The target is a methylated-DNA-[protein]-cysteine S-methyltransferase DNA binding domain-containing protein from Acidobacteriota.

Target sequence: MLLPIERAIRAIPRGKVSTYGAIARAAGFPGAARQVAKVLRRSFGLPWQRVLGAGGEIKLRGDSAIEQRLRLEAEGVRFRGRKVDMKAHEFKALRLKK

Starting antibody Fv, with heavy (HC) and light (LC) chains each numbered sequentially: VH: EVQLVQSGAEVKKPGESLKISCKGSGYTDDIYRIAWVRQMPGKGLEWMGMILPAISRIRYSPSFQGQVTISADKSITTAYLQWSSLKASDTAMYYCARTGDDGSGALAYWGQGTLVTVSS VL: DIVMTQTPLSSPVTLGQPASISCRSSQSLEDDEIFVRLSWLQQRPGQPPRLLIYKLSFRFSGVPDRFSGSGAGTDFTLKISRVEAEDVGVYYCMQTLQGPYTFGGGTKVEIK

Backbone model:
């Protein structure tokens, strides 16, 4: 479970984002969004800033939330209010197998 | 490799102003925070505040709000800590430290420290 | 403010023996189960602090594997499996969940 999830996260390119649920589905584990969070917590060097809640919501709080937004904006990711413009930036090329 | 180099030790009198610096090198991104940490002689560590230079966002510990000014100059990758009027109780070691890129806020890189001695 | 309480204040240890340092926070350091905002620092005599452990249990670059962090919620532990002479110093836990960020009071590890 960890390696496929980690691989799916690493596949998200600069300027694109995905959600916890979409990453779990792409890794072959639909409904395992909490395992995506565990992978981010335990893994080194992942593009953690590119992983969002449903609808493009930043789930982190405090200074880490500000950091996530700034890192995404530096990648050219646009926000509509407090959420990422998912129509423009969601990485749709994630696949269940590969 | 990330490095932080602080300005040299200072010996001052009460009432004098002071600005100390923390120059960074080897940074791989522009999104980081610089914290200032005080260590009084023989005591533990105290978080004074921090700056996120990318947006000039500054936060102070309540114990230091109004006592010091934190600032940065992005063009030379340098953060500053400054007093308008030093007190003898400001005698301490002052460290700057930089966050890593993992989102946790942990202070991954530390300067060598600047000893400030304030005596009449 | 989140208060960080460390025990013991001093830990004299025989070379090659384990050391264990406890840190307790006044409230949970978990941020929506994504990150645990707990780190450990080491300050050797006459030196600046250095990061040992971040996000509860990850060793920072260059930190030997004899150092390990664990815990949950409000209770955290730093362990040194076999203390070496270079491990003498003061160890601090730190929370970065909410401002003001706060350190524990420190634990001095020394060789007896």
């Amino acid at each position: 479970m960890l390696l496929p999830i980690e691989r799916a996260i690493r596949a998200i390119p600069r300027g694109k984002v995905s959600t916890y649920g979409a990453i779990a589905r792409a890794a072959g584990f639909p409904g395992a969004a909490r395992q995506v969070a565990k992978v981010l917590r335990r893994s080194f060097g992942l593009p953690w800033q590119r992983v969002l809640g449903a609808g493009g919501e930043i789930k982190l709080r405090g200074d880490s939330a500000i950091e996530q937004r700034l890192r995404l904006e530096a990648e050219g990711v646009r926000f509509r209010g407090r959420k990422v413009d998912m129509k423009a930036h969601e990485f749709k090329a994630l696949r269940l197998k590969k | 490799e990330v490095q932080l180099v602080q300005s040299g030790a200072e010996v001052k009198k009460p009432g004098e102003s002071l600005k100390i610096s923390c120059k960074g090198s080897g940074y791989t991104d522009d999104i980081y925070r610089i914290a200032w940490v005080r260590q009084m002689p023989g005591k533990g560590l105290e978080w004074m505040g921090m700056i996120l230079p990318a947006i000039s966002r500054i936060r102070y510990s309540p114990s230091f709000q109004g006592q010091v000014t934190i600032s940065a100059d992005k063009s030379i990758t340098t953060a500053y800590l400054q007093w308008s009027s030093l007190k003898a109780s400001d005698t301490a070691m002052y460290y700057c430290a930089r966050t890593g890129d993992d989102g946790s806020g942990a202070l991954a890189y530390w300067g060598q420290g600047t000893l400030v001695t304030v005596s009449s | 403010d989140i208060v960080m309480t460390q025990t013991p204040l001093s830990s004299p240890v025989t070379l090659g023996q384990p050391a264990s340092i406890s840190c307790r926070s006044s409230q949970s350091l978990e941020d929506d189960e994504i990150f645990v905002r707990l780190s450990w620092l080491q300050q050797r005599p006459g030196q600046p602090p250095r990061l040992l452990i971040y996000k509860l249990s990850f060793r920072f670059s260059g930190v030997p594997d004899r150092f390990s962090g664990s815990g949950a919620g409000t209770d955290f532990t730093l362990k040194i499996s076999r203390v070496e002479a270079e491990d003498v110093g003061v160890y601090y836990c730190m929370q970065t969940l909410q401002g003001p960020y706060t350190f524990g009071g420190g634990t001095k590890v020394e060789i007896k």

All structures and outcomes here are computed predictions, untested by experiment.

## Variant 1

Q: HC Ile31 touches target Glu67, Leu70 and Arg71, HC Asp101 bonds to target Trp48, and LC Phe58 covers target Arg41, Arg42 and Ser43. Do HC I31M, HC D101I and LC F58Y leave predicted binding better or worse than at the start?

A: Worse. HC Met31 loses Glu67 and a backbone hydrogen bond to Arg71. HC Ile101 keeps its bond, while LC Tyr58 trades Ser43 for a bond to Arg42's backbone. Two salt bridges vanish elsewhere, and no single mutation can be blamed.

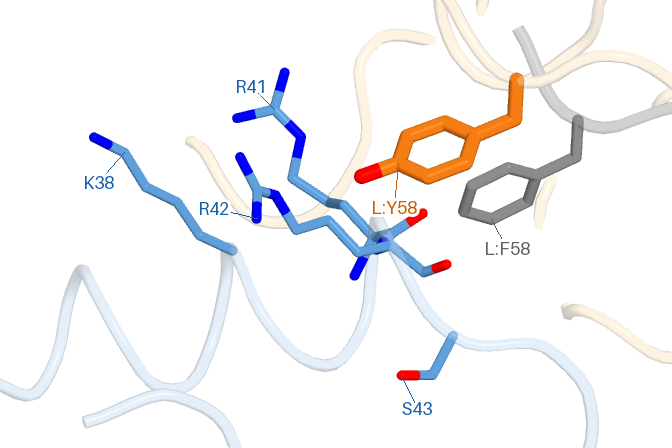
LC F58Y near target Lys38, Arg41, Arg42 and Ser43, with the old side chain gray, the new orange and the target blue. In every panel, a dashed line is a polar contact in that particular model; a bond that most other predictions lack is treated as absent in the text.

## Variant 2

Q: HC Asp101, in CDR-H3, makes a backbone hydrogen bond with target Trp48. Is HC D101N likely to strengthen binding?

A: No, it is probably neutral. The bond persists, presumably because it does not need the side chain's charge.

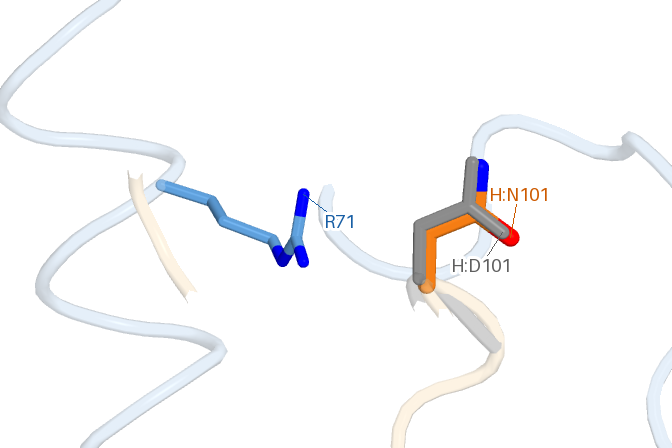
HC D101N beside target Arg71.

## Variant 3

Q: HC Gly103 and LC Tyr101 hydrogen-bond to target Ser64 and Asp63 respectively, and LC Phe58 covers target Arg41 through Ser43. Are HC G103N, LC F58M and LC Y101L harmful or helpful to the modelled complex?

A: Harmful. HC Asn103 adds contact with target Trp48, but LC Met58 keeps only Arg42 and LC Leu101 loses Asp63. Those losses may outweigh the gain.

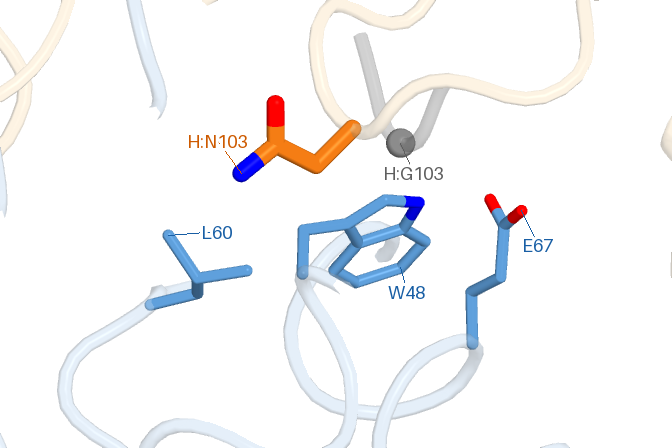
HC G103N among target Trp48, Leu60 and Glu67.

## Variant 4

Q: HC Met50 meets target Asp63, LC Glu30 has no steady partner, and LC Ile34 touches target Tyr20, Lys59 and Leu60. Do HC M50Y, LC E30Q and LC I34E make predicted binding better or worse?

A: Neither; it looks about equal. HC Tyr50 hydrogen-bonds to Asp63 and LC Glu34 pairs with target Arg34, perhaps offsetting two salt bridges lost elsewhere.

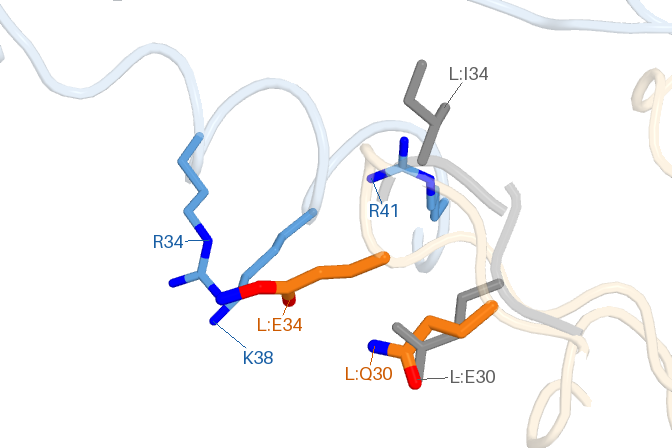
LC I34E and E30Q with target Arg34, Lys38 and Arg41, the old binder overlaid on the new pose.

## Variant 5

Q: LC Phe58, in CDR-L2, lies against target Arg41, Arg42 and Ser43. Is LC F58N likely to strengthen binding?

A: Yes, likely, and this becomes the running best. LC Asn58 still touches Arg42 and hydrogen-bonds to Arg41's backbone. A small amide seems to suit this polar patch better than a ring.

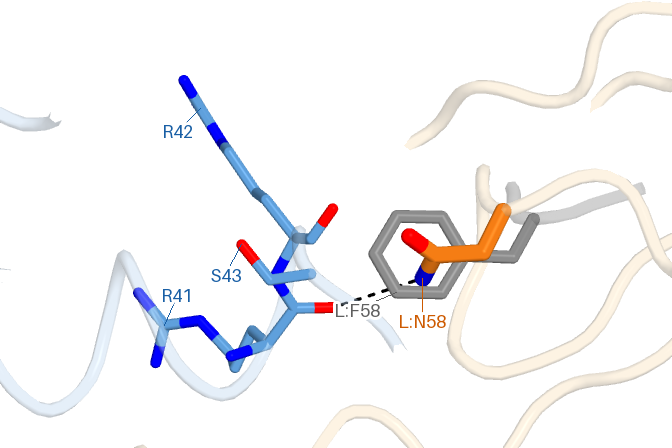
LC F58N beside target Arg41, Arg42 and Ser43.

## Variant 6

Q: HC Ala106, in CDR-H3, makes no lasting target contact. Is HC A106K harmful or helpful to the modelled complex?

A: Harmful. The lysine finds no partner either. LC Lys55 gains a bond to target Arg41 while LC Asn58 loses target Arg42, which does not clearly explain the result.

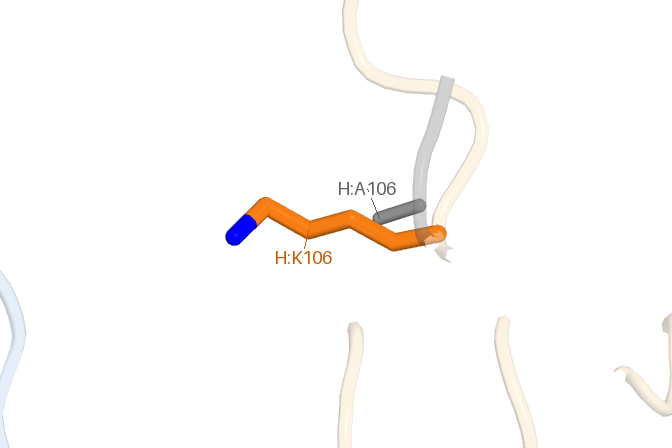
HC A106K, with no target residue near enough to draw.

## Variant 7

Q: HC Arg57 contacts target Asp63 and Ile66, HC Ser104 grazes target Ser64, and LC Glu33 engages target Arg34 and Arg41. Do HC R57N, HC S104Y and LC E33D leave predicted binding better or worse?

A: Worse. HC Tyr104 settles against target Trp48, Ser64 and Glu67, but the pose shifts. Both shortened residues lose their salt bridges, as does HC Asp29, and the new contacts apparently cannot compensate.

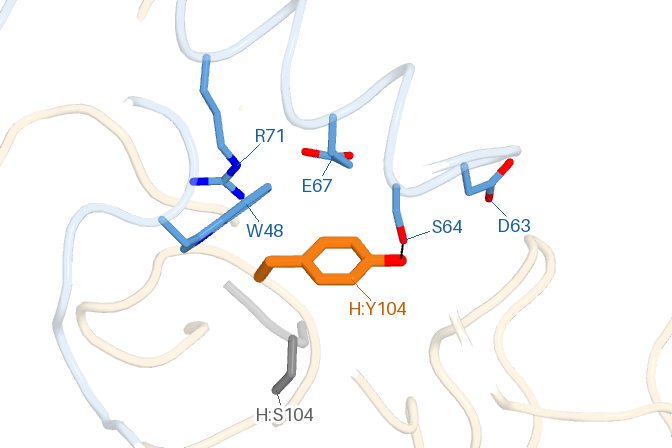
HC S104Y with target Trp48, Asp63, Ser64, Glu67 and Arg71, the old binder overlaid on the new pose.

## Variant 8

Q: HC Gly103, in CDR-H3, bonds through its backbone to target Ser64. Is HC G103L likely to strengthen binding?

A: No, it probably weakens it greatly. Leucine keeps the bond and reaches target Trp48, Leu60, Glu67 and Gln68, yet HC Met50 and LC Ile34 lose contacts. This spot may need glycine's small size or flexibility.

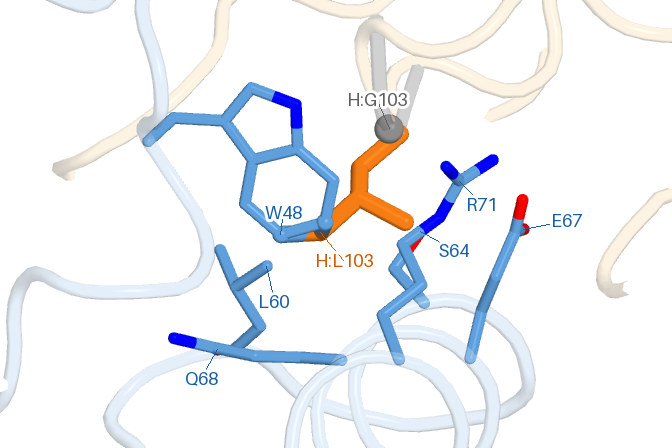
HC G103L among target Trp48, Leu60, Ser64, Glu67, Gln68 and Arg71.

## Variant 9

Q: LC Glu33, in CDR-L1, forms a salt bridge with target Arg34 and a backbone bond with target Arg41. Is LC E33W harmful or helpful to the modelled complex?

A: Neither; it is roughly neutral. Tryptophan rests on target Tyr20, Ala33 and Ala37 instead, so nonpolar packing seems to repay the lost polar bonds.

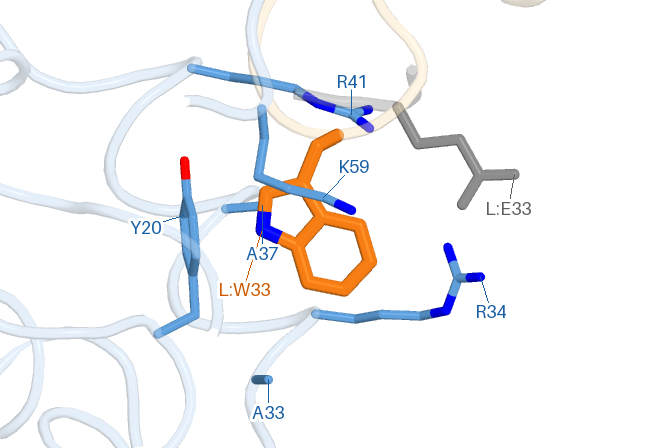
LC E33W near target Tyr20, Ala33, Arg34, Ala37 and Arg41.

## Variant 10

Q: HC Ile55 touches target Leu70, LC Ile34 meets target Tyr20, Lys59 and Leu60, and LC Asn58 bonds to target Arg41. Do HC I55V, LC I34A and LC N58Y leave predicted binding better or worse than the running best?

A: Much worse. HC Val55 retains Leu70, but LC Ala34 swaps its packing for a backbone bond to Arg41, and LC Tyr58 touches Arg41 without bonding. Either LC change could contribute.

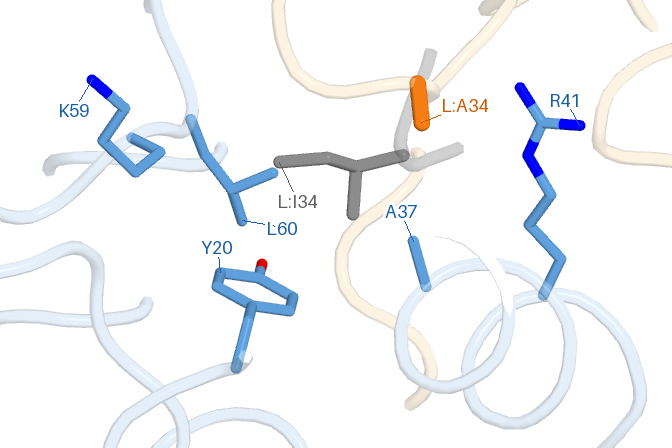
LC I34A near target Tyr20, Ala37, Arg41, Lys59 and Leu60.

## Variant 11

Q: HC Met50, in CDR-H2, leans on target Asp63. Is HC M50G likely to strengthen binding?

A: No, it probably weakens it. Glycine loses Asp63 and may leave a cavity, although HC Asp102 gains contact with target Phe44.

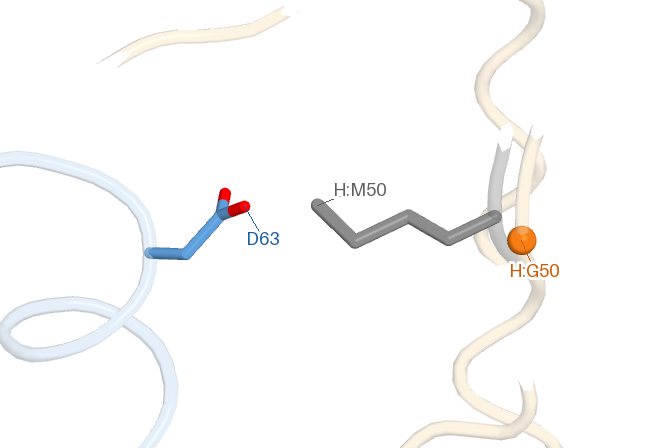
HC M50G beside target Asp63.

## Variant 12

Q: HC Arg33 pairs with target Asp63 and Glu67, HC Asp102 brushes target Trp48, and LC Arg37 hydrogen-bonds to target Arg61 and Ser64. Are HC R33F, HC D102S and LC R37I harmful or helpful to the modelled complex?

A: Harmful. HC Ser102 still brushes Trp48, but HC Phe33 disengages and LC Ile37 only skims Ser64. Removing positive charge beside an acidic helix is a plausible cause.

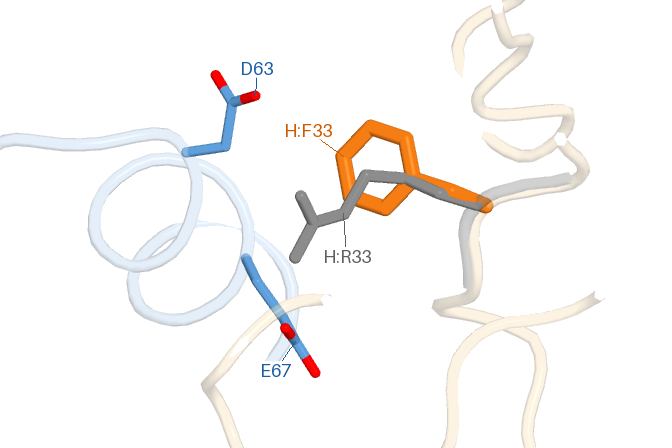
HC R33F near target Asp63 and Glu67.

## Variant 13

Q: LC Ile34, in CDR-L1, sits against target Tyr20, Lys59 and Leu60. Does LC I34V make predicted binding better or worse?

A: Neither; it looks about the same. Valine loses Lys59 but keeps the other two and adds a backbone bond to target Arg41, which apparently suffices.

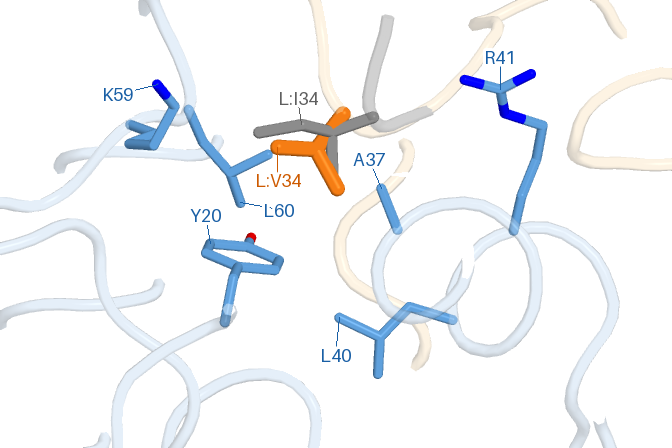
LC I34V near target Tyr20, Arg41, Lys59 and Leu60.

## Variant 14

Q: HC Arg33 bridges target Asp63 and Glu67, HC Leu52 touches target Leu70, and HC Ser104 grazes target Ser64. Are HC R33N, L52Y and S104T likely to strengthen binding?

A: No, they probably weaken it sharply. HC Tyr52 keeps Leu70, while HC Asn33 and HC Thr104 hold nothing steadily. The missing salt bridges are suspects, though their effect is not isolated.

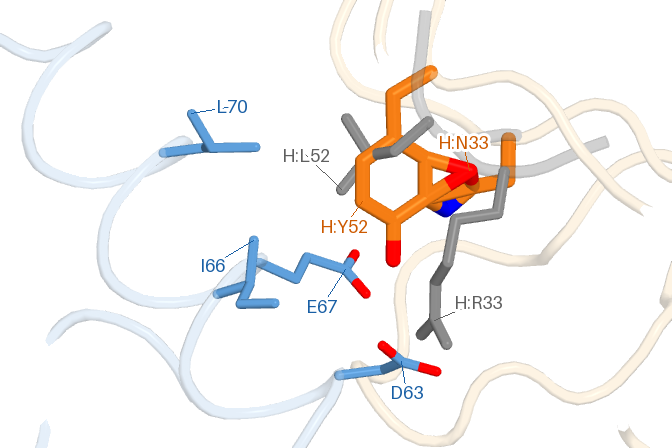
HC L52Y and R33N facing target Asp63, Ile66, Glu67 and Leu70.

## Variant 15

Q: LC Asn58 bonds to the backbone of target Arg41 and touches target Arg42. Is LC N58D harmful or helpful to the modelled complex?

A: Harmful. Despite its opposite charge, aspartate hardly reaches either arginine. The likely reason is that its side chain cannot donate a hydrogen bond as asparagine's can.

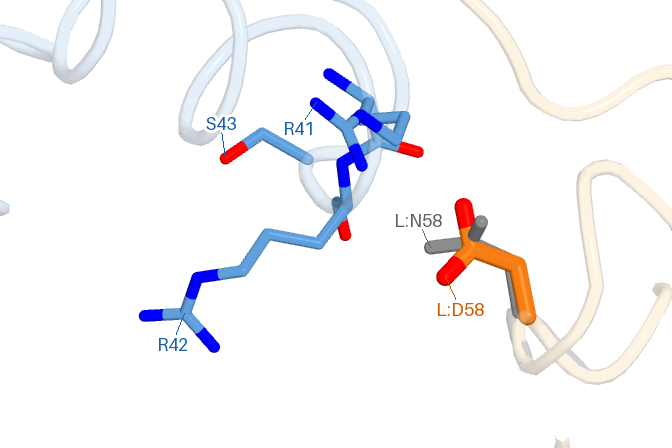
LC N58D beside target Arg41, Arg42 and Ser43.

## Variant 16

Q: HC Arg33 pairs with target Asp63 and Glu67, LC Phe35 lies on target Trp48 and Leu60, and framework LC Tyr54 meets target Phe44. Do HC R33S, LC F35A and LC Y54F leave predicted binding better or worse?

A: Worse. LC Phe54 keeps its partner, but HC Ser33 loses the salt bridges and LC Ala35 the hydrophobic packing. Both losses may matter.

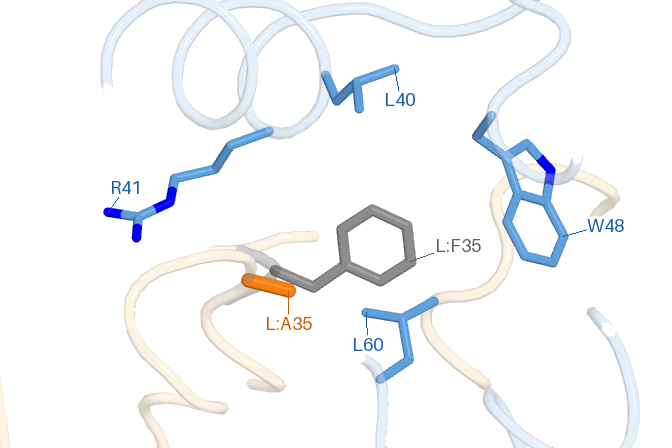
LC F35A near target Leu40, Arg41, Trp48 and Leu60.

## Variant 17

Q: HC Leu52 touches target Leu70, LC Arg37 bonds to target Arg61 and Ser64, and LC Gly99 has no stable contact. Are HC L52F, LC R37Y and LC G99S likely to strengthen binding?

A: Yes, likely, and all three are kept. HC Phe52 spreads across target Asp63, Ile66, Glu67 and Leu70, LC Tyr37 rests on Ser64, and LC Ser99 stays unengaged. Broader packing and a new salt bridge from LC Glu30 to target Arg41 may outweigh the bridges to Asp63 that HC Arg33 and HC Arg57 lose. No mutation can be credited alone.

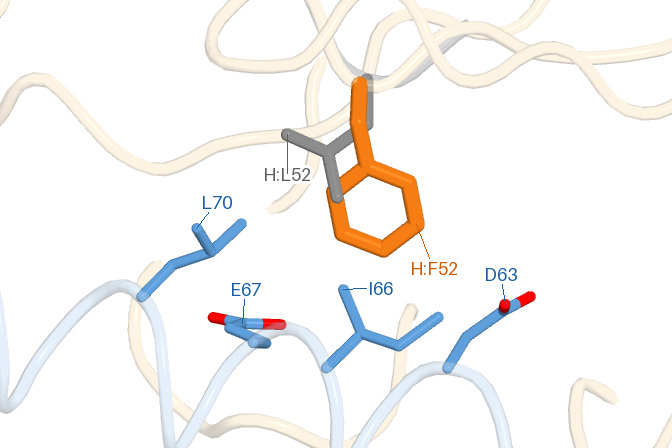
HC L52F against target Asp63, Ile66, Glu67 and Leu70.

## The resulting design

The overall best carries HC L52F with LC R37Y, F58N and G99S, and is predicted to bind far better than the start.

Final sequence: VH: EVQLVQSGAEVKKPGESLKISCKGSGYTDDIYRIAWVRQMPGKGLEWMGMIFPAISRIRYSPSFQGQVTISADKSITTAYLQWSSLKASDTAMYYCARTGDDGSGALAYWGQGTLVTVSS VL: DIVMTQTPLSSPVTLGQPASISCRSSQSLEDDEIFVYLSWLQQRPGQPPRLLIYKLSNRFSGVPDRFSGSGAGTDFTLKISRVEAEDVGVYYCMQTLQSPYTFGGGTKVEIK

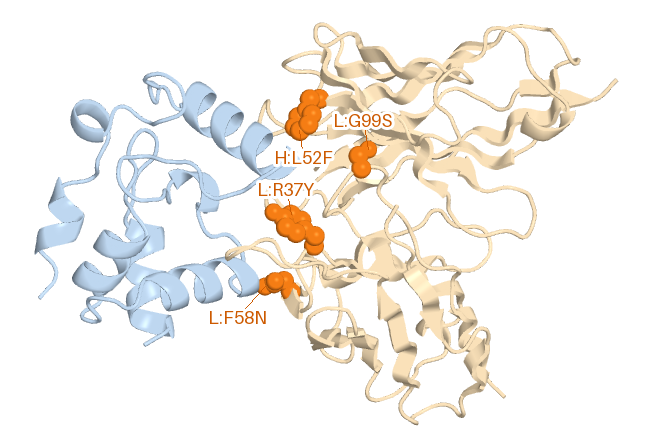
The final complex, with the target pale blue, the binder pale orange and the mutated side chains as orange spheres.

Along the target helix from Asp63 to Arg71, the predictions favor complementary charges: HC Arg33 at Glu67, HC Arg59 at Asp63 and HC Asp29 at Arg71. Nonpolar packing comes from HC Ile31, Met50, Phe52 and Ile55, while glycine fits best at HC 103.

Around target Tyr20, Trp48 and Leu60, they favor hydrophobic side chains, with isoleucine or valine at LC 34 and probably phenylalanine at LC 35. Target Arg41's backbone appears to want a small, neutral hydrogen-bond donor such as LC Asn58. LC 33 and HC 101 tolerate some change.

The predictions argue against bulk at HC 103, glycine at HC 50, lysine at HC 106 and aspartate at LC 58. Replacing HC Arg33 also looks unfavorable, though it is tried only alongside other mutations.